Antibody Fv mutations against coenzyme PQQ synthesis protein D

The binder covered a surface of bacterial coenzyme PQQ synthesis protein D made of helices, strands and connecting loops, where tyrosines and leucines lie among acidic residues and arginines.

Target sequence: MPLTPDARPALWRLARLDFDPVRGQRVLLYPEGAMLLNGTGAAILELCDGRRTLADIAGELGARYGGADLLADVTEYLNALEQREMVRDAR

Starting Fv: VH: EVQLVQSGAEVKKPGSSVKVSCKASGGSFRIYGISWVRQAPGQGLEWMGVIIALPRDINYAQKFQGRVTITADESTSTAYMELSSLRSEDTAVYYCARPQEGFNYGSADYWGQGTLVTVSS VL: NFMLTQPHSVSESPGKTVTISCTRSSGSIGSSFVQWYQQRPGSAPTTVIYENNKRPSGVPDRFSGSIDSSSNSASLTISGLKTEDEADYYCQSYDYSSKTIVFGGGTKLTVL

Folding the sequences together gives this model.
């Protein structure tokens, strides 16, 4: 199901954020592998706690990034990860 | 469907500059890295640099440091690469490229059609 | 930066299997993911392998990727070669210390 602004995104139960000390980079770990994240992707997924709405996540990051309106960007990113079964709606 | 559409071919004289554009459509632009890669005739792929527009983060290949400037205009979803002090060996096809959503950082999965820049007297 | 070294060319008959190597000059091949790109004349590259051994949707399963820590290399293997596989192939990895993308020199595959 596509994530909407009212969704409450959370990482898949078997996925977790971590730091890869060999590569010096943040990663999304899952049973079959790891996904290296850029700084913005990591910042989005750090806020996916199942309690914030997608809109809350976009607003918080927008404030960090000089007041940018990130709703469309965050929605697209999280739906791409929902399609890969790494993110779900915790409602 | 993400598409990257580049500006048209250019013919330039040595010592001049060229600015190639790369317009993104069909997906988010500003949170992904846009890389520039060139390919001289009969040669391999050569990475030039990358920009992530928000927050702005730019990295250049050492070979091009000082001659290349990569920028982005978020309002038009367009990245630019400007190469100055052109020489004949800068004759190449210039590509822009972007990773897939949620894909490994530092990959290149959507490619522009390429822009031929010819440097001749 | 490290370098990625590929053979300049390889050739093989239709129906056979070819392996294209990609050797990393310094640091471990396993310290970053390897991608493989296919490029036909006049076209932009396309991804055939990402994250060492994964295939994008639409890439035939006769394409496979692997890494080998003992030789410090990655390999692209194409089984059941078809004439349409004739192309240039590039490996690519990321250098985290310099934050740069590194391409191999490319391999021309000829299918006779």
């Amino acid at each position: 199901m596509p994530l909407t602004p009212d969704a409450r995104p959370a990482l898949w139960r078997l996925a977790r954020l971590d730091f890869d000390p060999v590569r010096g980079q943040r990663v999304l770990l899952y049973p079959e592998g790891a996904m290296l994240l850029n700084g913005t992707g990591a910042a989005i997924l750090e806020l996916c706690d199942g309690r914030r709405t997608l809109a809350d996540i976009a607003g918080e990051l927008g404030a960090r990034y000089g007041g940018a309106d990130l709703l469309a960007d965050v929605t697209e990113y999280l739906n791409a990860l929902e399609q890969r079964e790494m993110v779900r709606d915790a409602r | 469907e993400v598409q990257l559409v580049q500006s048209g071919a250019e013919v330039k004289k040595p010592g001049s500059s060229v600015k190639v554009s790369c317009k993104a459509s069909g997906g988010s632009f500003r949170i992904y890295g846009i890389s520039w890669v060139r390919q001289a005739p009969g040669q391999g792929l050569e990475w030039m640099g990358v920009i992530i527009a928000l927050p702005r983060d730019i990295n250049y290949a050492q070979k091009f440091q000082g001659r290349v400037t990569i920028t982005a205009d978020e309002s038009t979803s367009t990245a630019y690469m400007e190469l100055s002090s052109l020489r004949s060996e800068d004759t190449a096809v210039y590509y822009c490229a972007r990773p897939q959503e949620g894909f490994n950082y530092g990959s290149a999965d959507y490619w522009g059609q390429g822009t031929l820049v010819t440097v001749s007297s | 930066n490290f370098m990625l070294t590929q053979p300049h060319s390889v050739s093989e008959s239709p129906g056979k299997t070819v392996t294209i190597s990609c050797t990393r000059s310094s640091g471990s091949i396993g310290s970053s993911f390897v991608q493989w790109y296919q490029q036909r004349p006049g076209s932009a590259p396309t991804t055939v392998i990402y994250e060492n051994n994964k295939r994008p949707s639409g890439v035939p399963d006769r394409f496979s990727g692997s890494i080998d820590s003992s030789s410090n290399s990655a390999s692209l293997t194409i089984s059941g070669l078809k004439t349409e596989d004739e192309a240039d192939y590039y490996c690519q990895s990321y250098d985290y210390s310099s934050k740069t993308i590194v391409f191999g020199g490319g391999t021309k595959l000829t299918v006779l």

Every structure and outcome here reflects a prediction model's reading of the interface, and none was measured at the bench. Numbering is sequential along each chain and follows no antibody scheme.

Round 1. The mutation was P to F at heavy-chain position 55, in CDR-H2, where proline rested against target Y65. It was expected to weaken binding, and the starting design remained the incumbent. No reliable pose emerged, so the cause stayed open.

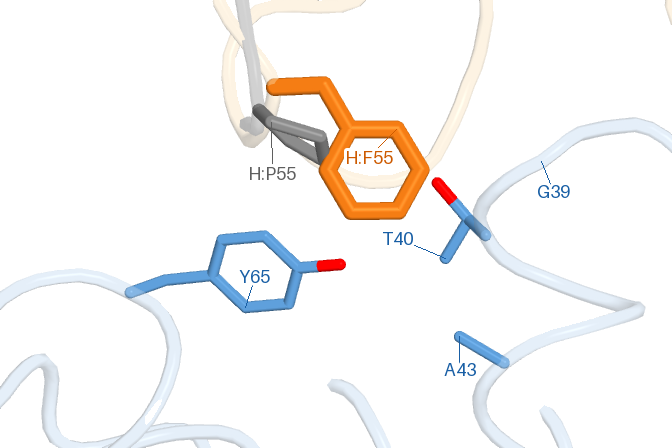
Heavy-chain P to F at position 55, with the old side chain gray, the new one orange, and target G39, T40, A43 and Y65 blue. The close-ups each come from a single predicted structure, whose polar contacts are dashed; the description keeps to bonds found in a majority of the models.

Round 2. The heavy chain took L to F at position 54 and Y to P at 105. The CDR-H2 leucine had touched target Y65 and made a backbone hydrogen bond to T40, while the CDR-H3 tyrosine lay against target Q25 and N38. In silico, affinity declined relative to the incumbent. The variant could not be placed confidently, and neither mutation could be blamed alone.

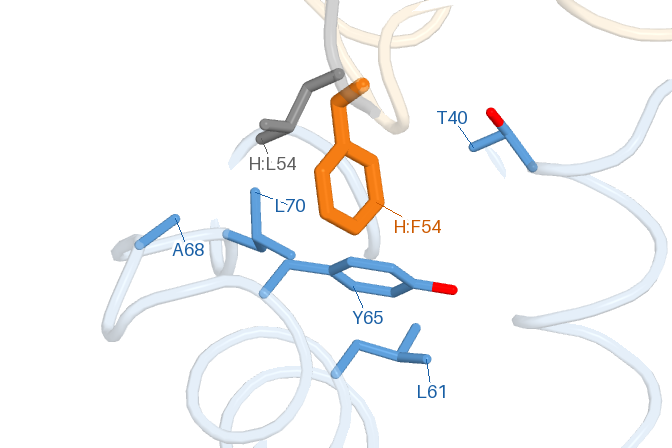
Heavy-chain L to F at position 54, with target T40, Y65 and L70.

Round 3. S to N at heavy-chain position 28 was paired with S to W at light-chain position 32. The first serine had hydrogen-bonded to target D73 and, through its backbone, E76; the second grazed target R23. Bearing both, the binder was predicted to bind less strongly. There was no dependable structure to explain why.

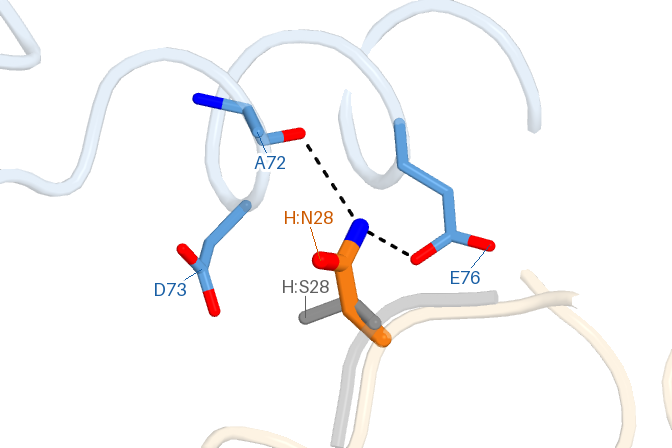
Heavy-chain S to N at position 28, with target A72, D73 and E76.

Round 4. Heavy-chain G to Y at position 26, L to Q at 54 and F to Y at 103 accompanied light-chain Y to R at 96. On the target, the glycine had no steady partner, the leucine met T40 and Y65, the phenylalanine brushed M35, L36 and R84, and the tyrosine lay against R23, Q25 and L36. The model estimated that the set greatly diminished binding. The pose was uncertain, though an arginine near target R23 may have been repelled.

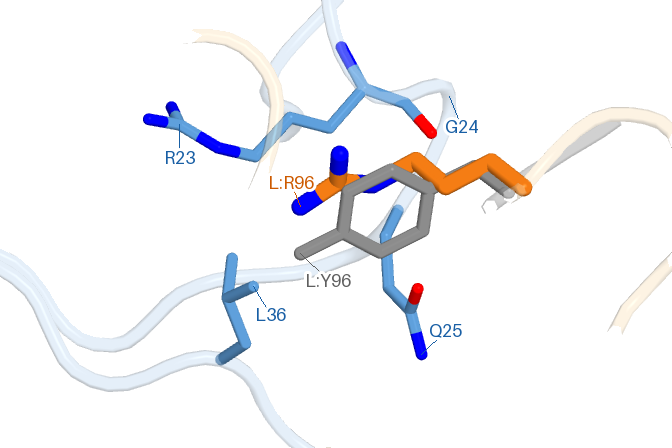
Light-chain Y to R at position 96, laid onto the earlier design's pose, with target R23, Q25 and L36.

Round 5. P to L at heavy-chain position 55 replaced the proline touching target Y65. The mutation merited a look, because it improved predicted binding, and this variant became the incumbent. Leucine kept target Y65 and also reached G39 and T40. Heavy-chain L54 traded its hydrogen bond to target T40 for packing, heavy-chain I31 gained a backbone bond to that threonine, and heavy-chain R30 reached target L70. A flexible nonpolar side chain probably covered this patch better than proline, and in these surroundings fitted more easily than phenylalanine.

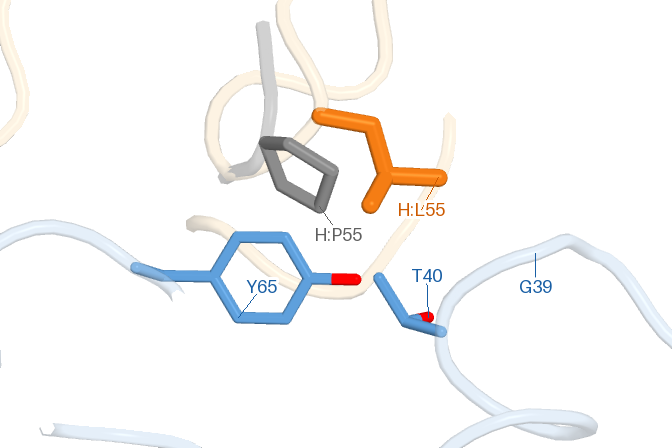
Heavy-chain P to L at position 55, with target G39, T40 and Y65.

Round 6. The heavy chain took L to F at position 55 and E to Y at 101. The leucine had covered target G39, T40 and Y65, and the glutamate sat against the like-charged target E76. The pair was expected to weaken binding sharply. Phenylalanine kept the same partners, but tyrosine only skimmed target A80, and heavy-chain L54 lost target T40. With gains elsewhere, including a salt bridge from heavy-chain R98 to target E76, the contacts did not explain so large a loss.

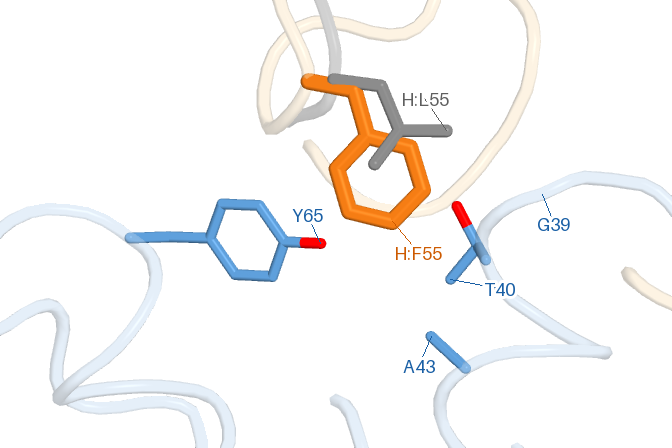
Heavy-chain L to F at position 55, with target G39, T40 and Y65.

Round 7. The heavy-chain mutations were I to M at position 31, L to F at 54, E to F at 101 and Y to P at 105. On the target, the isoleucine had engaged N38, T40, D73 and Y77, the leucine T40, Y65 and L70, the glutamate E76, and the tyrosine N38. Computed affinity fell far below the incumbent's. Methionine reached target L70 but lost N38 and Y77, heavy-chain F54 lost target T40, and both new CDR-H3 residues made only glancing contact. A looser hold around target N38 and Y77 may have contributed.

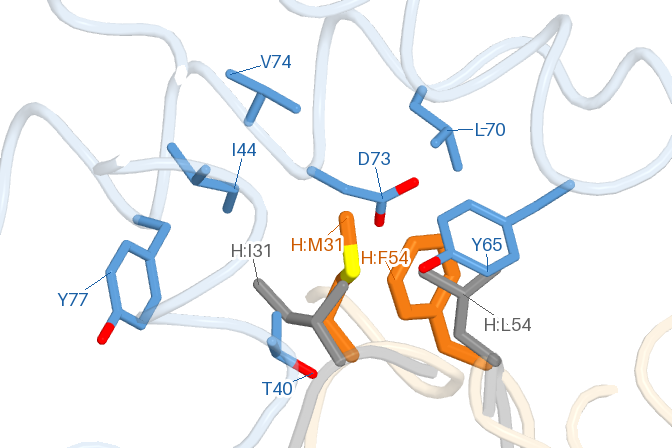
Heavy-chain I to M at position 31 and L to F at 54, with target T40, Y65, L70, D73 and Y77.

Round 8. Heavy-chain Y to F at position 32, L to H at 54 and F to R at 103 came with light-chain Y to I at 96. In that order, the old residues had grazed target N38, E76 and Y77; covered T40, Y65 and L70; leaned on R84; and touched R23 and L36. So mutated, the binder was predicted to bind far less strongly. No trustworthy pose resulted, though arginine near target R84 was a plausible liability.

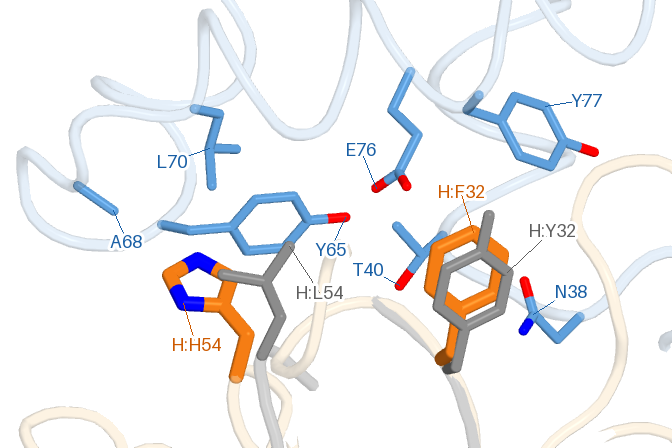
Heavy-chain L to H at position 54 and Y to F at 32, with target T40, Y65, E76 and Y77.

Round 9. L to F at heavy-chain position 54 was tried alone, replacing the leucine against target T40, Y65 and L70. The model estimated that it diminished binding severely and settled on no pose. The larger ring perhaps did not fit with the surrounding loops as they then stood.

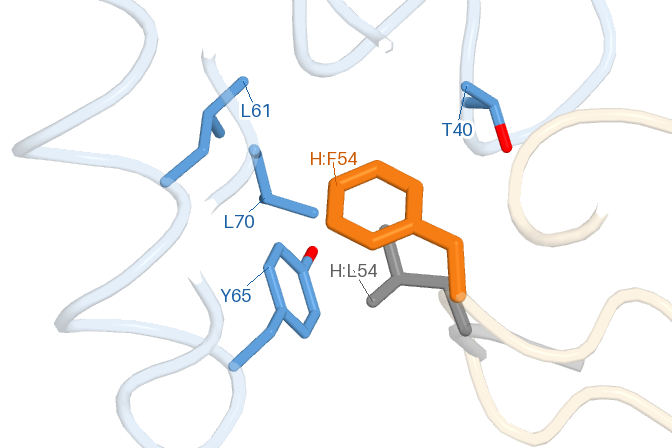
Heavy-chain L to F at position 54, with target T40, L61, Y65 and L70.

Round 10. K to Q at light-chain position 99 changed a CDR-L3 lysine that scarcely reached target Q25. It was notable for leaving predicted binding about the same, and the incumbent stayed. Glutamine made equally faint contact, suggesting that charge mattered little at this edge.

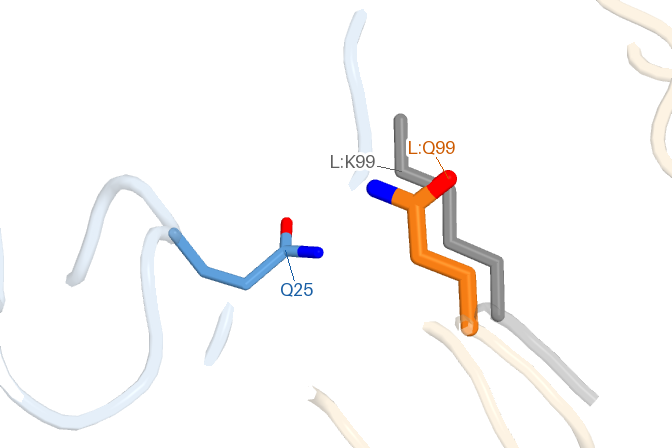
Light-chain K to Q at position 99, with target Q25.

Round 11. The heavy chain took S to K at position 28, F to W at 29, G to Y at 33 and G to Q at 102. The serine had hydrogen-bonded to target D73 and E76. The others lightly touched, respectively, target D73, N38, and the patch of M35, Y77, A80 and L81. The set was expected to weaken binding greatly. Every replacement was larger, so crowding was possible, but there was no reliable pose to check.

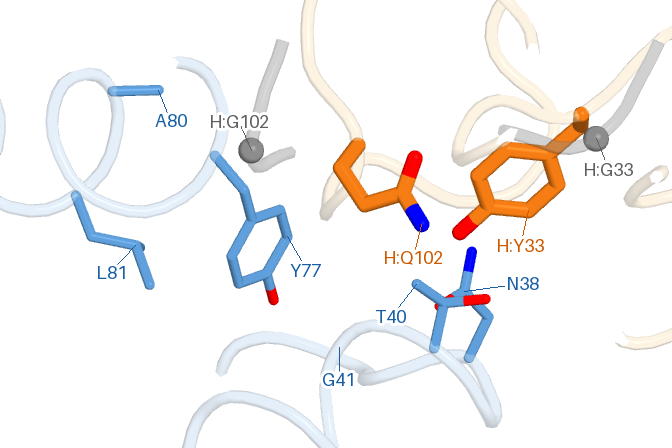
Heavy-chain G to Q at position 102 and G to Y at 33, with target N38, Y77, A80 and L81.

Round 12. The heavy-chain mutations were L to F at position 54, E to Y at 101, G to P at 102 and Y to P at 105. On the target, the leucine had covered T40, Y65 and L70, the glutamate abutted E76, the glycine skimmed the Y77 patch, and the tyrosine met N38. In silico, affinity rose far above the incumbent's, and all four were carried forward. Phenylalanine kept the leucine's partners, tyrosine lay against target A80 and R84, and the prolines at 102 and 105 met target Y77 and L37. Heavy-chain D57 gained a hydrogen bond to target N38, though heavy-chain I31 lost its bond to target T40. The prolines may have stiffened CDR-H3 in a favorable shape while charge repulsion was relieved. Three of these mutations had appeared in losing variants, which suggested dependence on context without singling out any one.

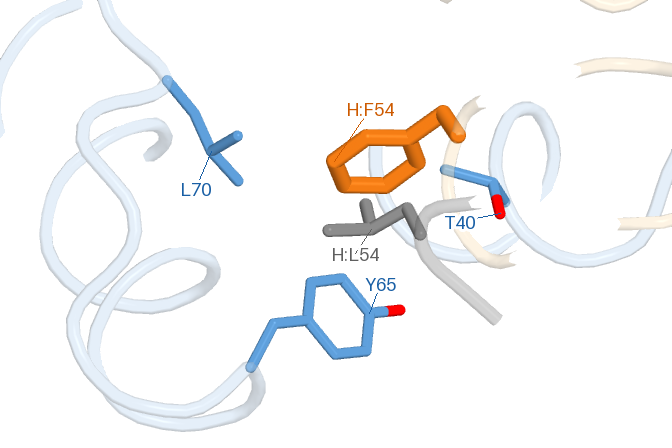
Heavy-chain L to F at position 54, with target T40, Y65 and L70.

Round 13. L to F at heavy-chain position 55 was paired with F to Y at light-chain position 33. The old residues had rested on target Y65 and Y30, respectively. Bearing both, the binder was predicted to bind more strongly and became the incumbent. Heavy-chain F55 spanned target T40, R64 and Y65, while heavy-chain F54 let go of that tyrosine. Light-chain Y33 hydrogen-bonded to target Y30, presumably through its added hydroxyl. Either mutation could have helped, but given rounds 1 and 6, any benefit from the phenylalanine probably depended on the remodelled loops.

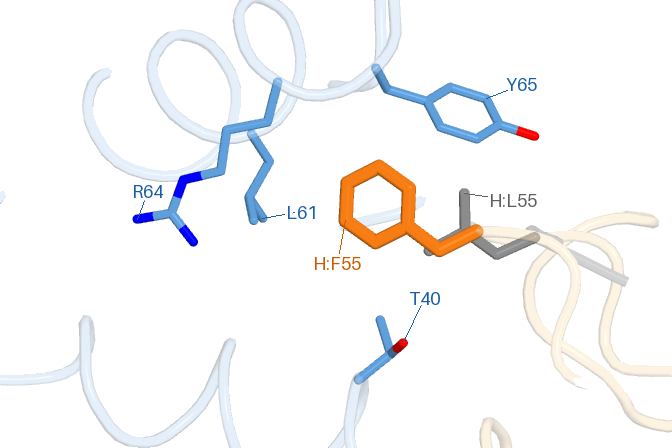
Heavy-chain L to F at position 55, with target T40, R64 and Y65.

Round 14. I to R at heavy-chain position 31 replaced a CDR-H1 residue nestled against target D73, E76 and Y77. The model estimated that it greatly diminished binding, and gave no dependable pose. Despite the nearby acids, this spot seemed to need compact nonpolar packing more than positive charge.

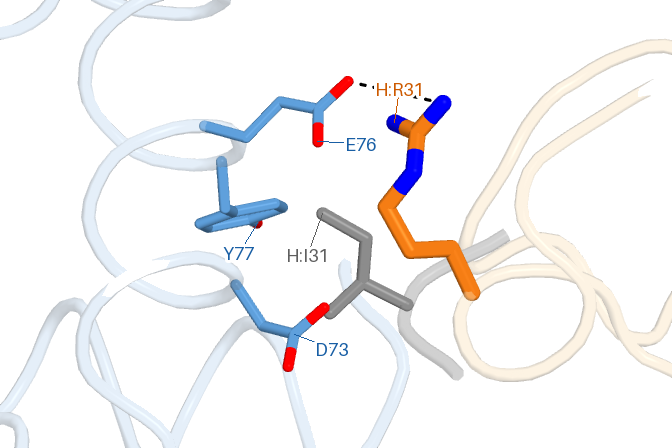
Heavy-chain I to R at position 31, with target D73, E76 and Y77.

Round 15. Heavy-chain A to P at position 53, N to D at 104 and P to F at 105 accompanied light-chain Y to F at 33. On the target, the alanine's backbone had hydrogen-bonded to Y65, the asparagine brushed L36, the proline lay on L36 and N38, and the tyrosine hydrogen-bonded to Y30. The set drew attention because it badly impaired predicted binding. Both hydrogen bonds vanished, the aspartate had no steady partner, and heavy-chain F105 kept only target N38. Proline lacks a backbone NH and phenylalanine a hydroxyl, so the missing bonds were a likely, though unisolated, cause.

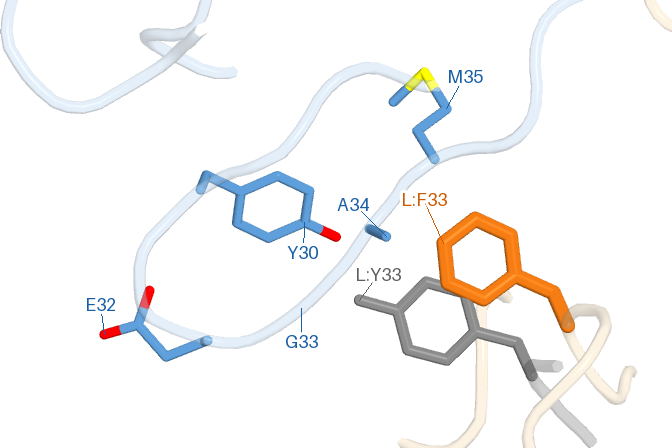
Light-chain Y to F at position 33, with target Y30, A34 and M35.

Round 16. P to A at heavy-chain position 102 removed a ring that sat against target Y77 and A80. This was expected to weaken binding markedly. The variant could not be placed reliably, but proline probably supplied packing, loop rigidity or both.

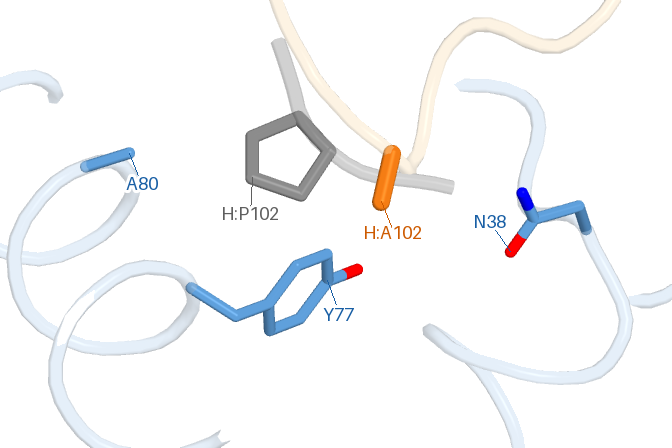
Heavy-chain P to A at position 102, with target N38, Y77 and A80.

The best design was the incumbent from round 13, predicted to bind far better than the start. It carried heavy-chain F54, F55, Y101, P102 and P105, and light-chain Y33.

Final Fv: VH: EVQLVQSGAEVKKPGSSVKVSCKASGGSFRIYGISWVRQAPGQGLEWMGVIIAFFRDINYAQKFQGRVTITADESTSTAYMELSSLRSEDTAVYYCARPQYPFNPGSADYWGQGTLVTVSS VL: NFMLTQPHSVSESPGKTVTISCTRSSGSIGSSYVQWYQQRPGSAPTTVIYENNKRPSGVPDRFSGSIDSSSNSASLTISGLKTEDEADYYCQSYDYSSKTIVFGGGTKLTVL

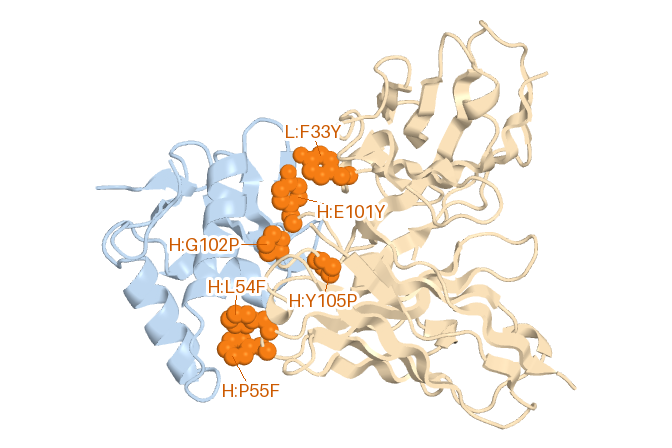
The final complex, with the target pale blue, the binder pale orange, and side chains that differ from the start as orange spheres.

The predictions favored nonpolar packing on the target's helices, ringed by polar contacts. Single mutations gave the clearest support to a branched isoleucine at heavy-chain 31 and a proline at heavy-chain 102, both against target Y77. Heavy-chain S28, R30 and Y32 met the acidic target D73 and E76 with hydrogen bonds and a salt bridge. Heavy-chain F103 lay against target T40, G41, I44 and Y77 and paired backbones with N38. Aromatic rings at heavy-chain 54 and 55 covered the target's T40, Y65 and L70 patch, but like heavy-chain Y101 and P105 they were favored only in combination. Light-chain tyrosines 33 and 96 suited target Y30 and the R23, Q25 and L36 patch, respectively.

The predictions argued against arginine at heavy-chain 31, alanine at heavy-chain 102, and adding either CDR-H2 phenylalanine alone beside the original CDR-H3. More tentatively, they disfavored placing like charges near target E76 or R23, and giving up the hydrogen bonds to target Y30 and Y65.